Substitutions in a minibinder against a DUF4031 domain-containing protein

The target is a DUF4031 domain-containing protein from Actinomycetota.

Target sequence: MIYVDSPVWPAHGRLWAHLVSDTSLAELHIFAELLGAPRRGFDRDHYDIPSERVPVAIWLGAQATTSRHIARMLRAAGLRRPKHLTTPRPDLPVFLG

Starting binder: QKKKEALRIVKRHYKKFLKNFKKFKKELKHHHHHHHDEGEEEMFKEMKKILKRFKKLFKRLEKEQ

Structure prediction before any mutation:
Amino acid sequence: MIYVDSPVWPAHGRLWAHLVSDTSLAELHIFAELLGAPRRGFDRDHYDIPSERVPVAIWLGAQATTSRHIARMLRAAGLRRPKHLTTPRPDLPVFLG
Amino acid sequence: QKKKEALRIVKRHYKKFLKNFKKFKKELKHHHHHHHDEGEEEMFKEMKKILKRFKKLFKRLEKEQ
Repeated sequence: MIYVDSPVWPAHGRLWAHLVSDTSLAELHIFAELLGAPRRGFDRDHYDIPSERVPVAIWLGAQATTSRHIARMLRAAGLRRPKHLTTPRPDLPVFLG
Repeated sequence: QKKKEALRIVKRHYKKFLKNFKKFKKELKHHHHHHHDEGEEEMFKEMKKILKRFKKLFKRLEKEQ
């Protein structure tokens, strides 16, 4: 299943949300392509999407949830690598609307 | 194979999309005959873009078979 949290993370004059899959990165990448989310928005285990796209993501089939729930789910499923083992993300994606 | 799995994922999301698109079109007919609001028109445009992306993705996955 695809999940999205509330768009509360500010960057580039926008608010951003996290898009994840509880199943596989393959599902996540497919869903992001369908949503029109650019691949550069992918970071380890999630996509960043702007607030304007959250309703479209939910309509396309994403389940609204909390950031805490996403973090727990990714850890429990073994899908999230610890931050100290990955390079910090330098930028947020530019979403072509 | 992994390509068959990708096709299953796309088909599953396509079924959900078609249900939502059909429902949305019914709601547009119910409201619209006189006037659409701006939000409904924008969402309809997004749904058409998503439909194009589904078609593109299906073609790509068939080619890879």

All structures and binding effects here are computed, so however plausible they look, none has been measured.

The first mutant carries Arg12Lys, His13Ile and Asn20Trp in the binder's first helix. In the starting design, Arg12 forms a salt bridge with target Glu27, His13 hydrogen-bonds to that glutamate and rests on target Phe31, and Asn20 lies against target Trp59, hydrogen-bonding to its backbone. The mutant ranks level with this parent and is not kept. Lys12 finds no stable partner, Ile13 touches target Phe31 and Leu34, and Trp20 meets Trp59 without the hydrogen bond. Added nonpolar contact may offset the lost polar bonds.

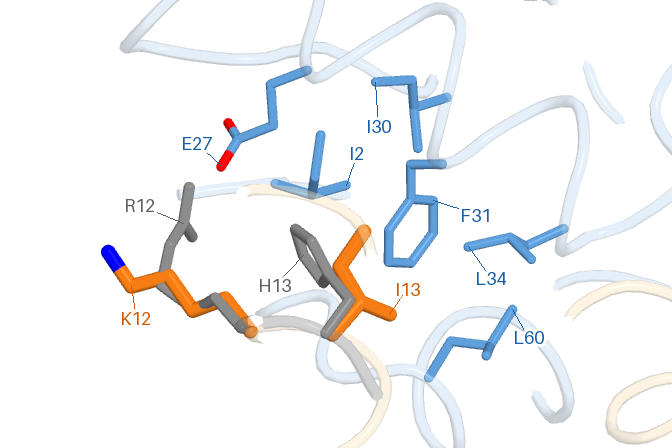
His13Ile and Arg12Lys near target Glu27, Phe31 and Leu34, with old side chains in gray, new ones in orange and target residues in blue. Here and below, any dashes link polar atoms that lie close in one sampled model; a bond that most other predictions lack is treated as absent in the text.

Phe17Leu replaces a first-helix ring that sits against target Trp59 and Leu60. It is predicted to be very harmful. Leu17 reaches both residues, but probably fills the space less well than a broad aromatic ring. Binder Ile9 also loses touch with target Ala26.

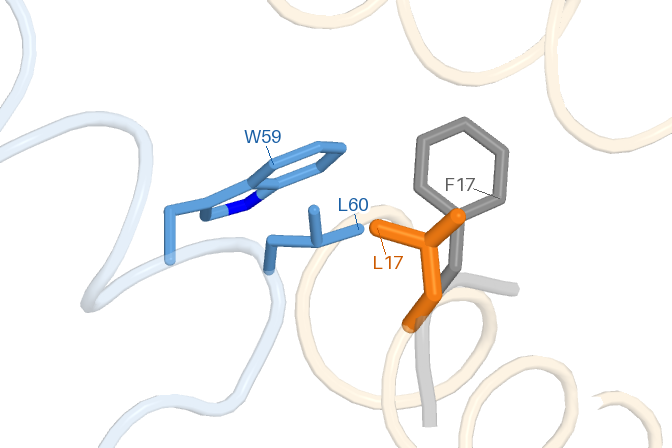
Phe17Leu beside target Trp59 and Leu60.

Met43Gln, Phe54Trp and Leu57Trp alter the second helix, where Met43 contacts target Val56, Phe54 contacts target Leu34 and Leu60, and Leu57 also leans on Leu34. This mutant ranks far lower. Its position on the target cannot be modelled reliably, so the new contacts are unknown. Two tryptophans may crowd Leu34, though no single substitution can be blamed.

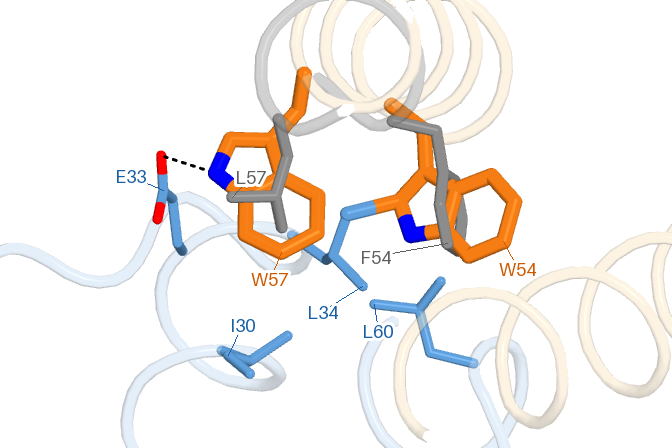
Leu57Trp and Phe54Trp with target Ile30, Glu33, Leu34 and Leu60.

Next come Lys2Glu, His13Leu and Met43Arg. Lys2 has no lasting target contact, His13 touches target Glu27 and Phe31, and Met43 touches target Val56. The combination is predicted to be helpful and becomes the parent. Glu2 stays free, Leu13 keeps only the Phe31 contact, and Arg43 lies against target Trp59. Binder Glu46 now meets Trp59 too, while Asn20 loses its packing there, and binder Lys16 settles on target Gly61 with a backbone hydrogen bond. Leucine suits a nonpolar neighbor and arginine can lie flat on an aromatic ring, but their shares of the gain cannot be separated.

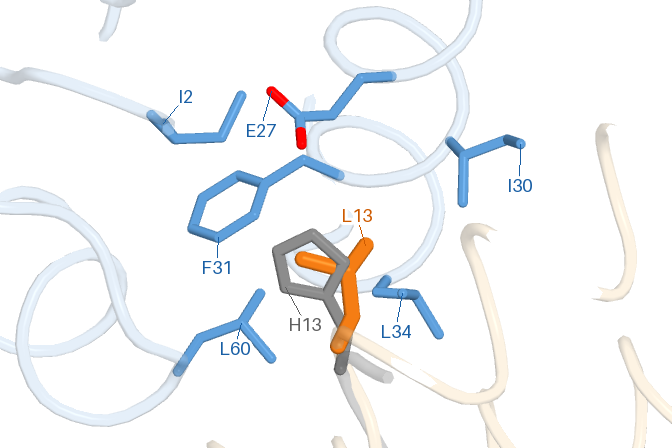
His13Leu among target Glu27, Ile30, Phe31 and Leu34.

Gln65Asn shortens the binder's C-terminal residue, which makes no stable contact with the target. The ranking is essentially unchanged, and the parent stays. Asn65 is equally uninvolved, as expected for a conservative change away from the interface.

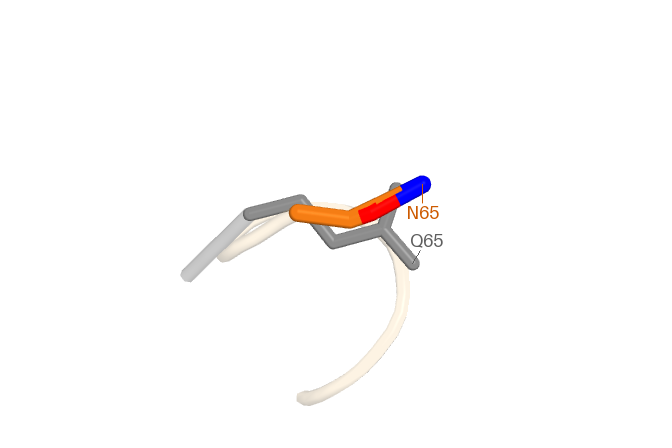
Gln65Asn, with no target residue near enough to draw.

Leu13Phe, Phe54Tyr and Leu57Asn change the side chains facing target Phe31, the Leu34 and Leu60 pair, and Leu34, respectively. Together they are predicted to be severely harmful. No dependable binding geometry emerges. Extra bulk at position 13, new polar groups against the target's leucines, or both could be responsible.

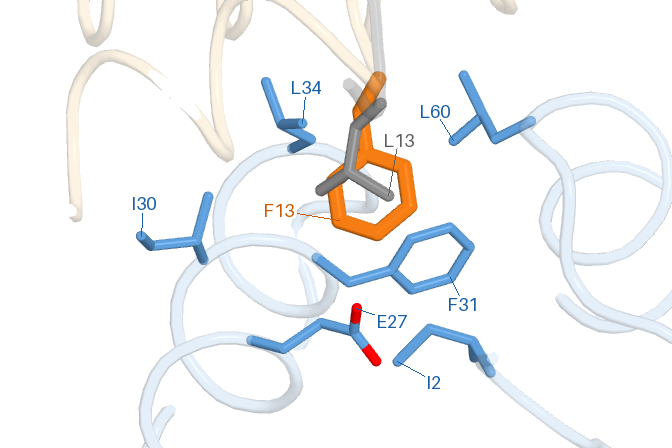
Leu13Phe near target Glu27, Ile30, Phe31 and Leu34.

Lys16Tyr replaces the first-helix lysine that touches target Gly61 and hydrogen-bonds to its backbone. The mutant ranks lower than the parent. Tyr16 covers target Leu60 and Gly61 but makes no such bond. A flexible chain ending in an amine seems to serve this loop better than a rigid ring.

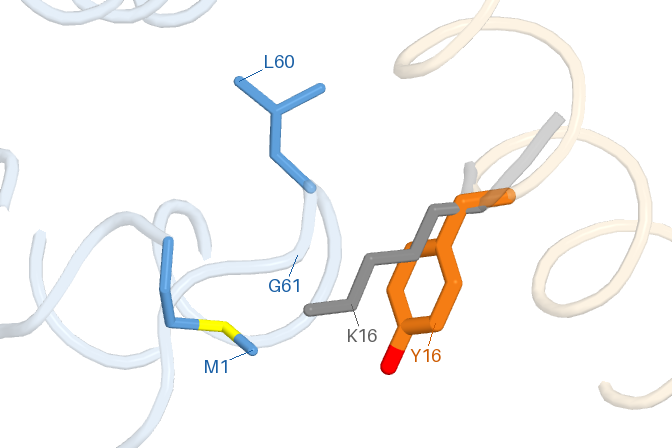
Lys16Tyr next to target Met1, Leu60 and Gly61.

Gln1Ser changes the binder's N-terminal residue, which has no persistent target partner. It ranks higher and is carried forward in the new parent. Ser1 has no partner either, so the contacts do not explain the gain.

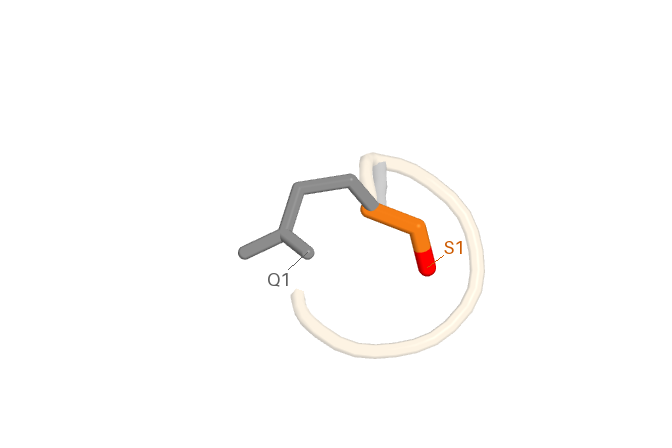
Gln1Ser, with no target residue within drawing range.

Arg43Gln substitutes the second-helix arginine lying on target Trp59. The change is predicted to be harmful. Gln43 still touches the ring, but binder Lys16 lets go of target Gly61 and binder Glu46 leaves target Val56. Arginine's long, flat-ended, charged side chain may hold this part of the interface in a way that a neutral amide cannot.

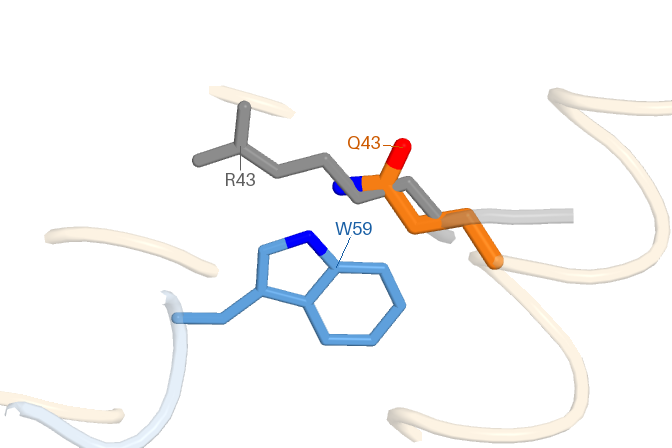
Arg43Gln against target Trp59.

Another mutant combines Lys16Tyr, Arg53Glu and Phe54Tyr. In the parent, Lys16 bonds to target Gly61 and Phe54 rests on target Leu34 and Leu60. Binder Arg53 lies along Leu34 and hydrogen-bonds to the backbone of target Leu34 and Leu35, despite the like charge of the target's own Arg53 nearby. The mutant ranks much lower. Tyr16 touches Gly61 without bonding, Glu53 only grazes Leu34, and Tyr54 keeps both leucine contacts. Binder Asn20 also loses its bond to target Trp59. Glutamate cannot donate hydrogen bonds to backbone carbonyls, which may outweigh any relief of charge repulsion, although Lys16Tyr already ranks lower on its own.

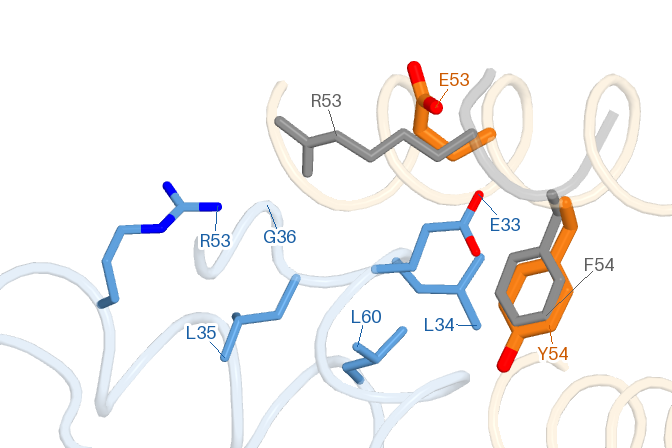
Arg53Glu and Phe54Tyr with target Leu34, Leu35, Arg53 and Leu60.

Arg12His, Lys16Trp and Arg43Met replace three positive residues that engage target Glu27, Gly61 and Trp59, in that order. A large drop in ranking follows. His12 makes no stable contact, Trp16 hydrogen-bonds to the Trp59 backbone in place of Gly61, and Met43 spreads over target Pro55, Val56 and Trp59. Binder Glu46 loses Trp59, and binder Ile50 loses target Leu60. The new contacts apparently do not make up for those given away.

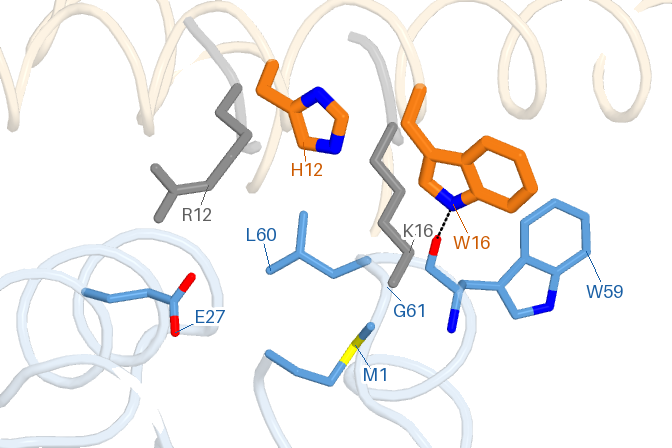
Lys16Trp and Arg12His near target Glu27, Trp59, Leu60 and Gly61.

Ile9Thr, Arg43Lys and Phe54Leu are tested together. Ile9 spans target Ala26, Glu27 and Ile30, Arg43 sits on target Trp59, and Phe54 bridges target Leu34 and Leu60. The set is predicted to be strongly harmful. Thr9 no longer reaches Ala26, Leu54 no longer reaches Leu60, and Lys43 stays on Trp59. Binder Leu13 picks up Leu34, but the hydrogen bonds from Lys16 to target Gly61 and from binder Arg53 to target Leu35 disappear. Smaller side chains probably leave the nonpolar interface underfilled.

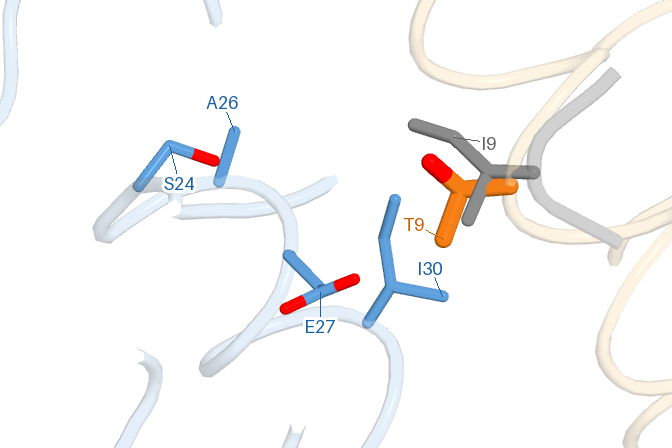
Ile9Thr beside target Ser24, Ala26, Glu27 and Ile30.

Ala6Glu, Arg43Leu and Arg53Met affect an alanine that just brushes target Ile30, the arginine on target Trp59, and the arginine bonded to the backbone of target Leu34 and Leu35. This mutant falls far below the parent in rank. Glu6 contacts Ile30, Leu43 has no stable partner, and Met53 touches Leu34 without the hydrogen bonds. Binder Lys16 and Glu46 come away from target Gly61 and Trp59, respectively. Nonpolar side chains seem poor stand-ins for these arginines, though the charge placed against Ile30 could also contribute.

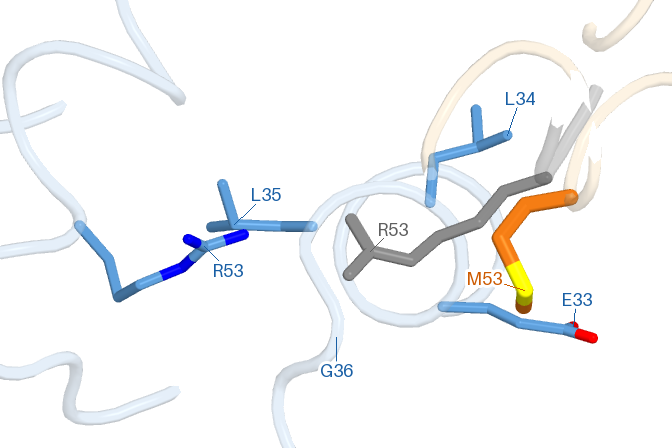
Arg53Met with target Glu33, Leu34, Leu35, Gly36 and Arg53.

Lys22Asn in the first helix and Gly39Ala and Lys56Glu in the second all fall at positions without steady target contact. The mutant ranks higher and takes over as the parent. None of the new residues engages the target, so any explanation is indirect. Alanine favors a helix more than glycine does, and removing two lysines may ease repulsion within a very positive binder.

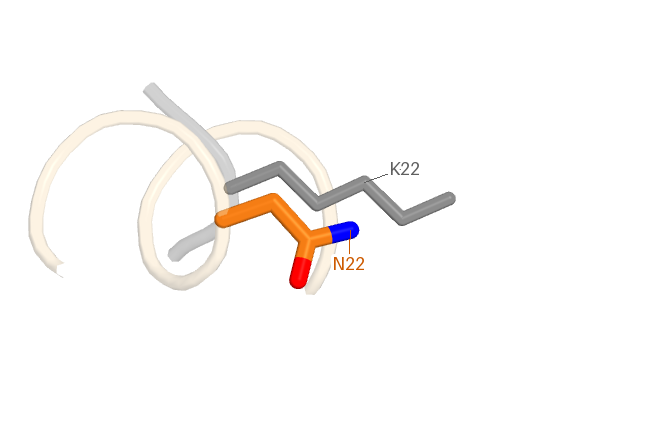
Lys22Asn, with no target residue close enough to show.

Val10Thr puts a hydroxyl on a first-helix side chain that contacts target Ile30. It is predicted to be harmless, with no gain either, and is not adopted. Thr10 only skims Ile30, suggesting that this contact contributes little.

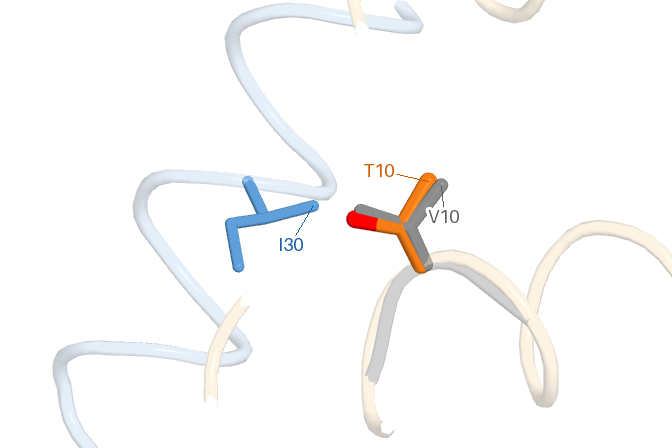
Val10Thr beside target Ile30.

Ala6Leu, Lys23Ala and Glu38Lys change the alanine that brushes target Ile30 and two residues with no lasting target contact. The mutant ranks about the same, leaving the parent in place. Leu6 now rests on Ile30, as does binder Leu13, while Ala23 and Lys38 remain free. Extra packing on Ile30 appears to bring little.

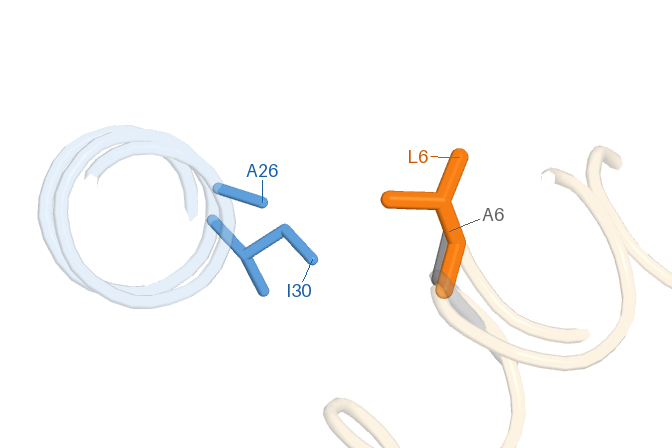
Ala6Leu near target Ala26 and Ile30.

Arg43Asn puts a short amide in place of the arginine on target Trp59. The prediction is that it is very harmful. Asn43 still touches the ring and binder Asn20 regains its packing there, but binder Glu46 loses Trp59 and Lys16 loses its hydrogen bond to target Gly61. That bond also vanishes in the mutants with glutamine, lysine or leucine here, which suggests that arginine helps seat the neighboring contacts.

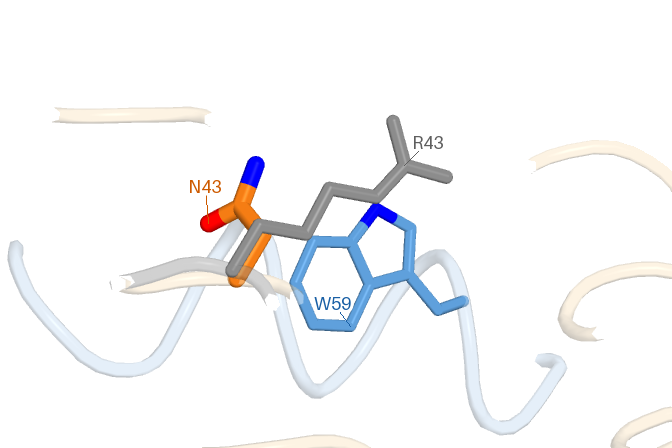
Arg43Asn at target Trp59, with the old binder superimposed on the new pose.

Ala6Leu and Val10Thr are combined with Lys63Ala. Ala6 touches target Ile30 lightly, Val10 touches it more fully, and Lys63 has no stable target partner. The combination is predicted to be neutral and is not retained. Leu6 and binder Leu13 gain contact with Ile30, Thr10 largely withdraws, and Ala63 stays uninvolved. This edge of the interface again seems tolerant.

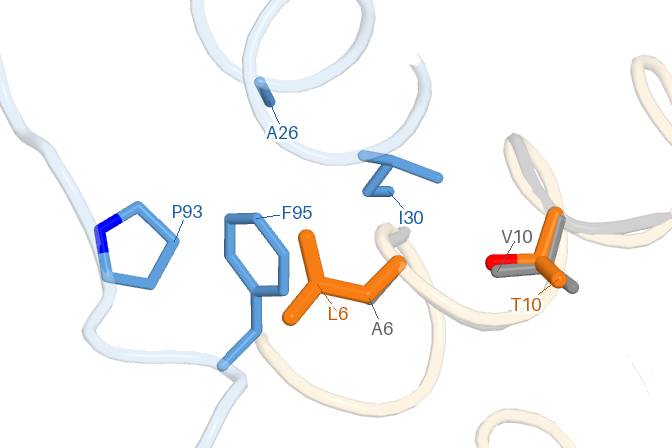
Ala6Leu and Val10Thr near target Ala26, Ile30, Pro93 and Phe95, with the old binder superimposed on the new pose.

The best design overall is the parent carrying Gln1Ser, Lys2Glu, His13Leu, Lys22Asn, Gly39Ala, Met43Arg and Lys56Glu. It ranks far higher than the starting binder, and its interface is predicted with confidence.

Final binder: SEKKEALRIVKRLYKKFLKNFNKFKKELKHHHHHHHDEAEEERFKEMKKILKRFKELFKRLEKEQ

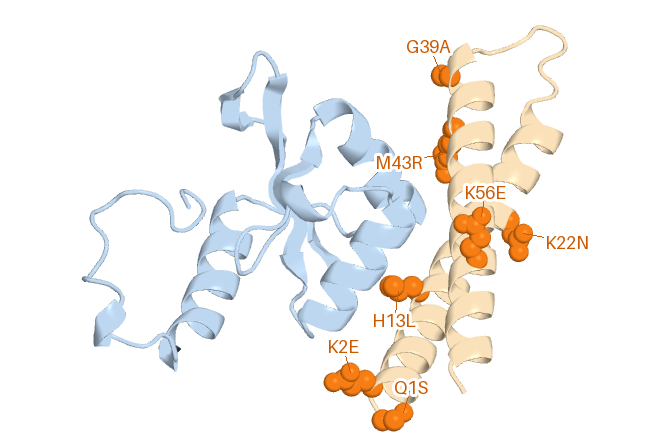
The whole final complex, with the target in pale blue, the binder in pale orange and side chains that differ from the start as orange spheres.

Against this target, the predictions favor two helices that cover the nonpolar surface of Ile30, Phe31, Leu34, Trp59 and Leu60. The clearest need is for phenylalanine at binder position 17, where leucine ranks far lower. Nonpolar Ile9, Leu13, Phe54 and Leu57 complete the core, though the evidence for them comes from combined substitutions. Binder Met47 and Ile50 also contribute contacts but are untested.

Around that core, the predictions favor binder Arg43 on target Trp59 and long, positive hydrogen-bond donors for the target backbone: Lys16 for Gly61 and, less directly shown, binder Arg53 for Leu34 and Leu35. Binder Arg12, Glu46 and Arg60 form modelled salt bridges with target Glu27, Arg53 and Glu33, respectively, although one mutant loses the first without dropping in rank. Binder positions 6 and 10 tolerate leucine and threonine, respectively, and changes away from the interface can raise the ranking. The predictions argue against amides at position 43 and aromatic rings at 16, and more tentatively against shrinking, enlarging or adding polarity to the side chains that face the target's Leu34 and Leu60.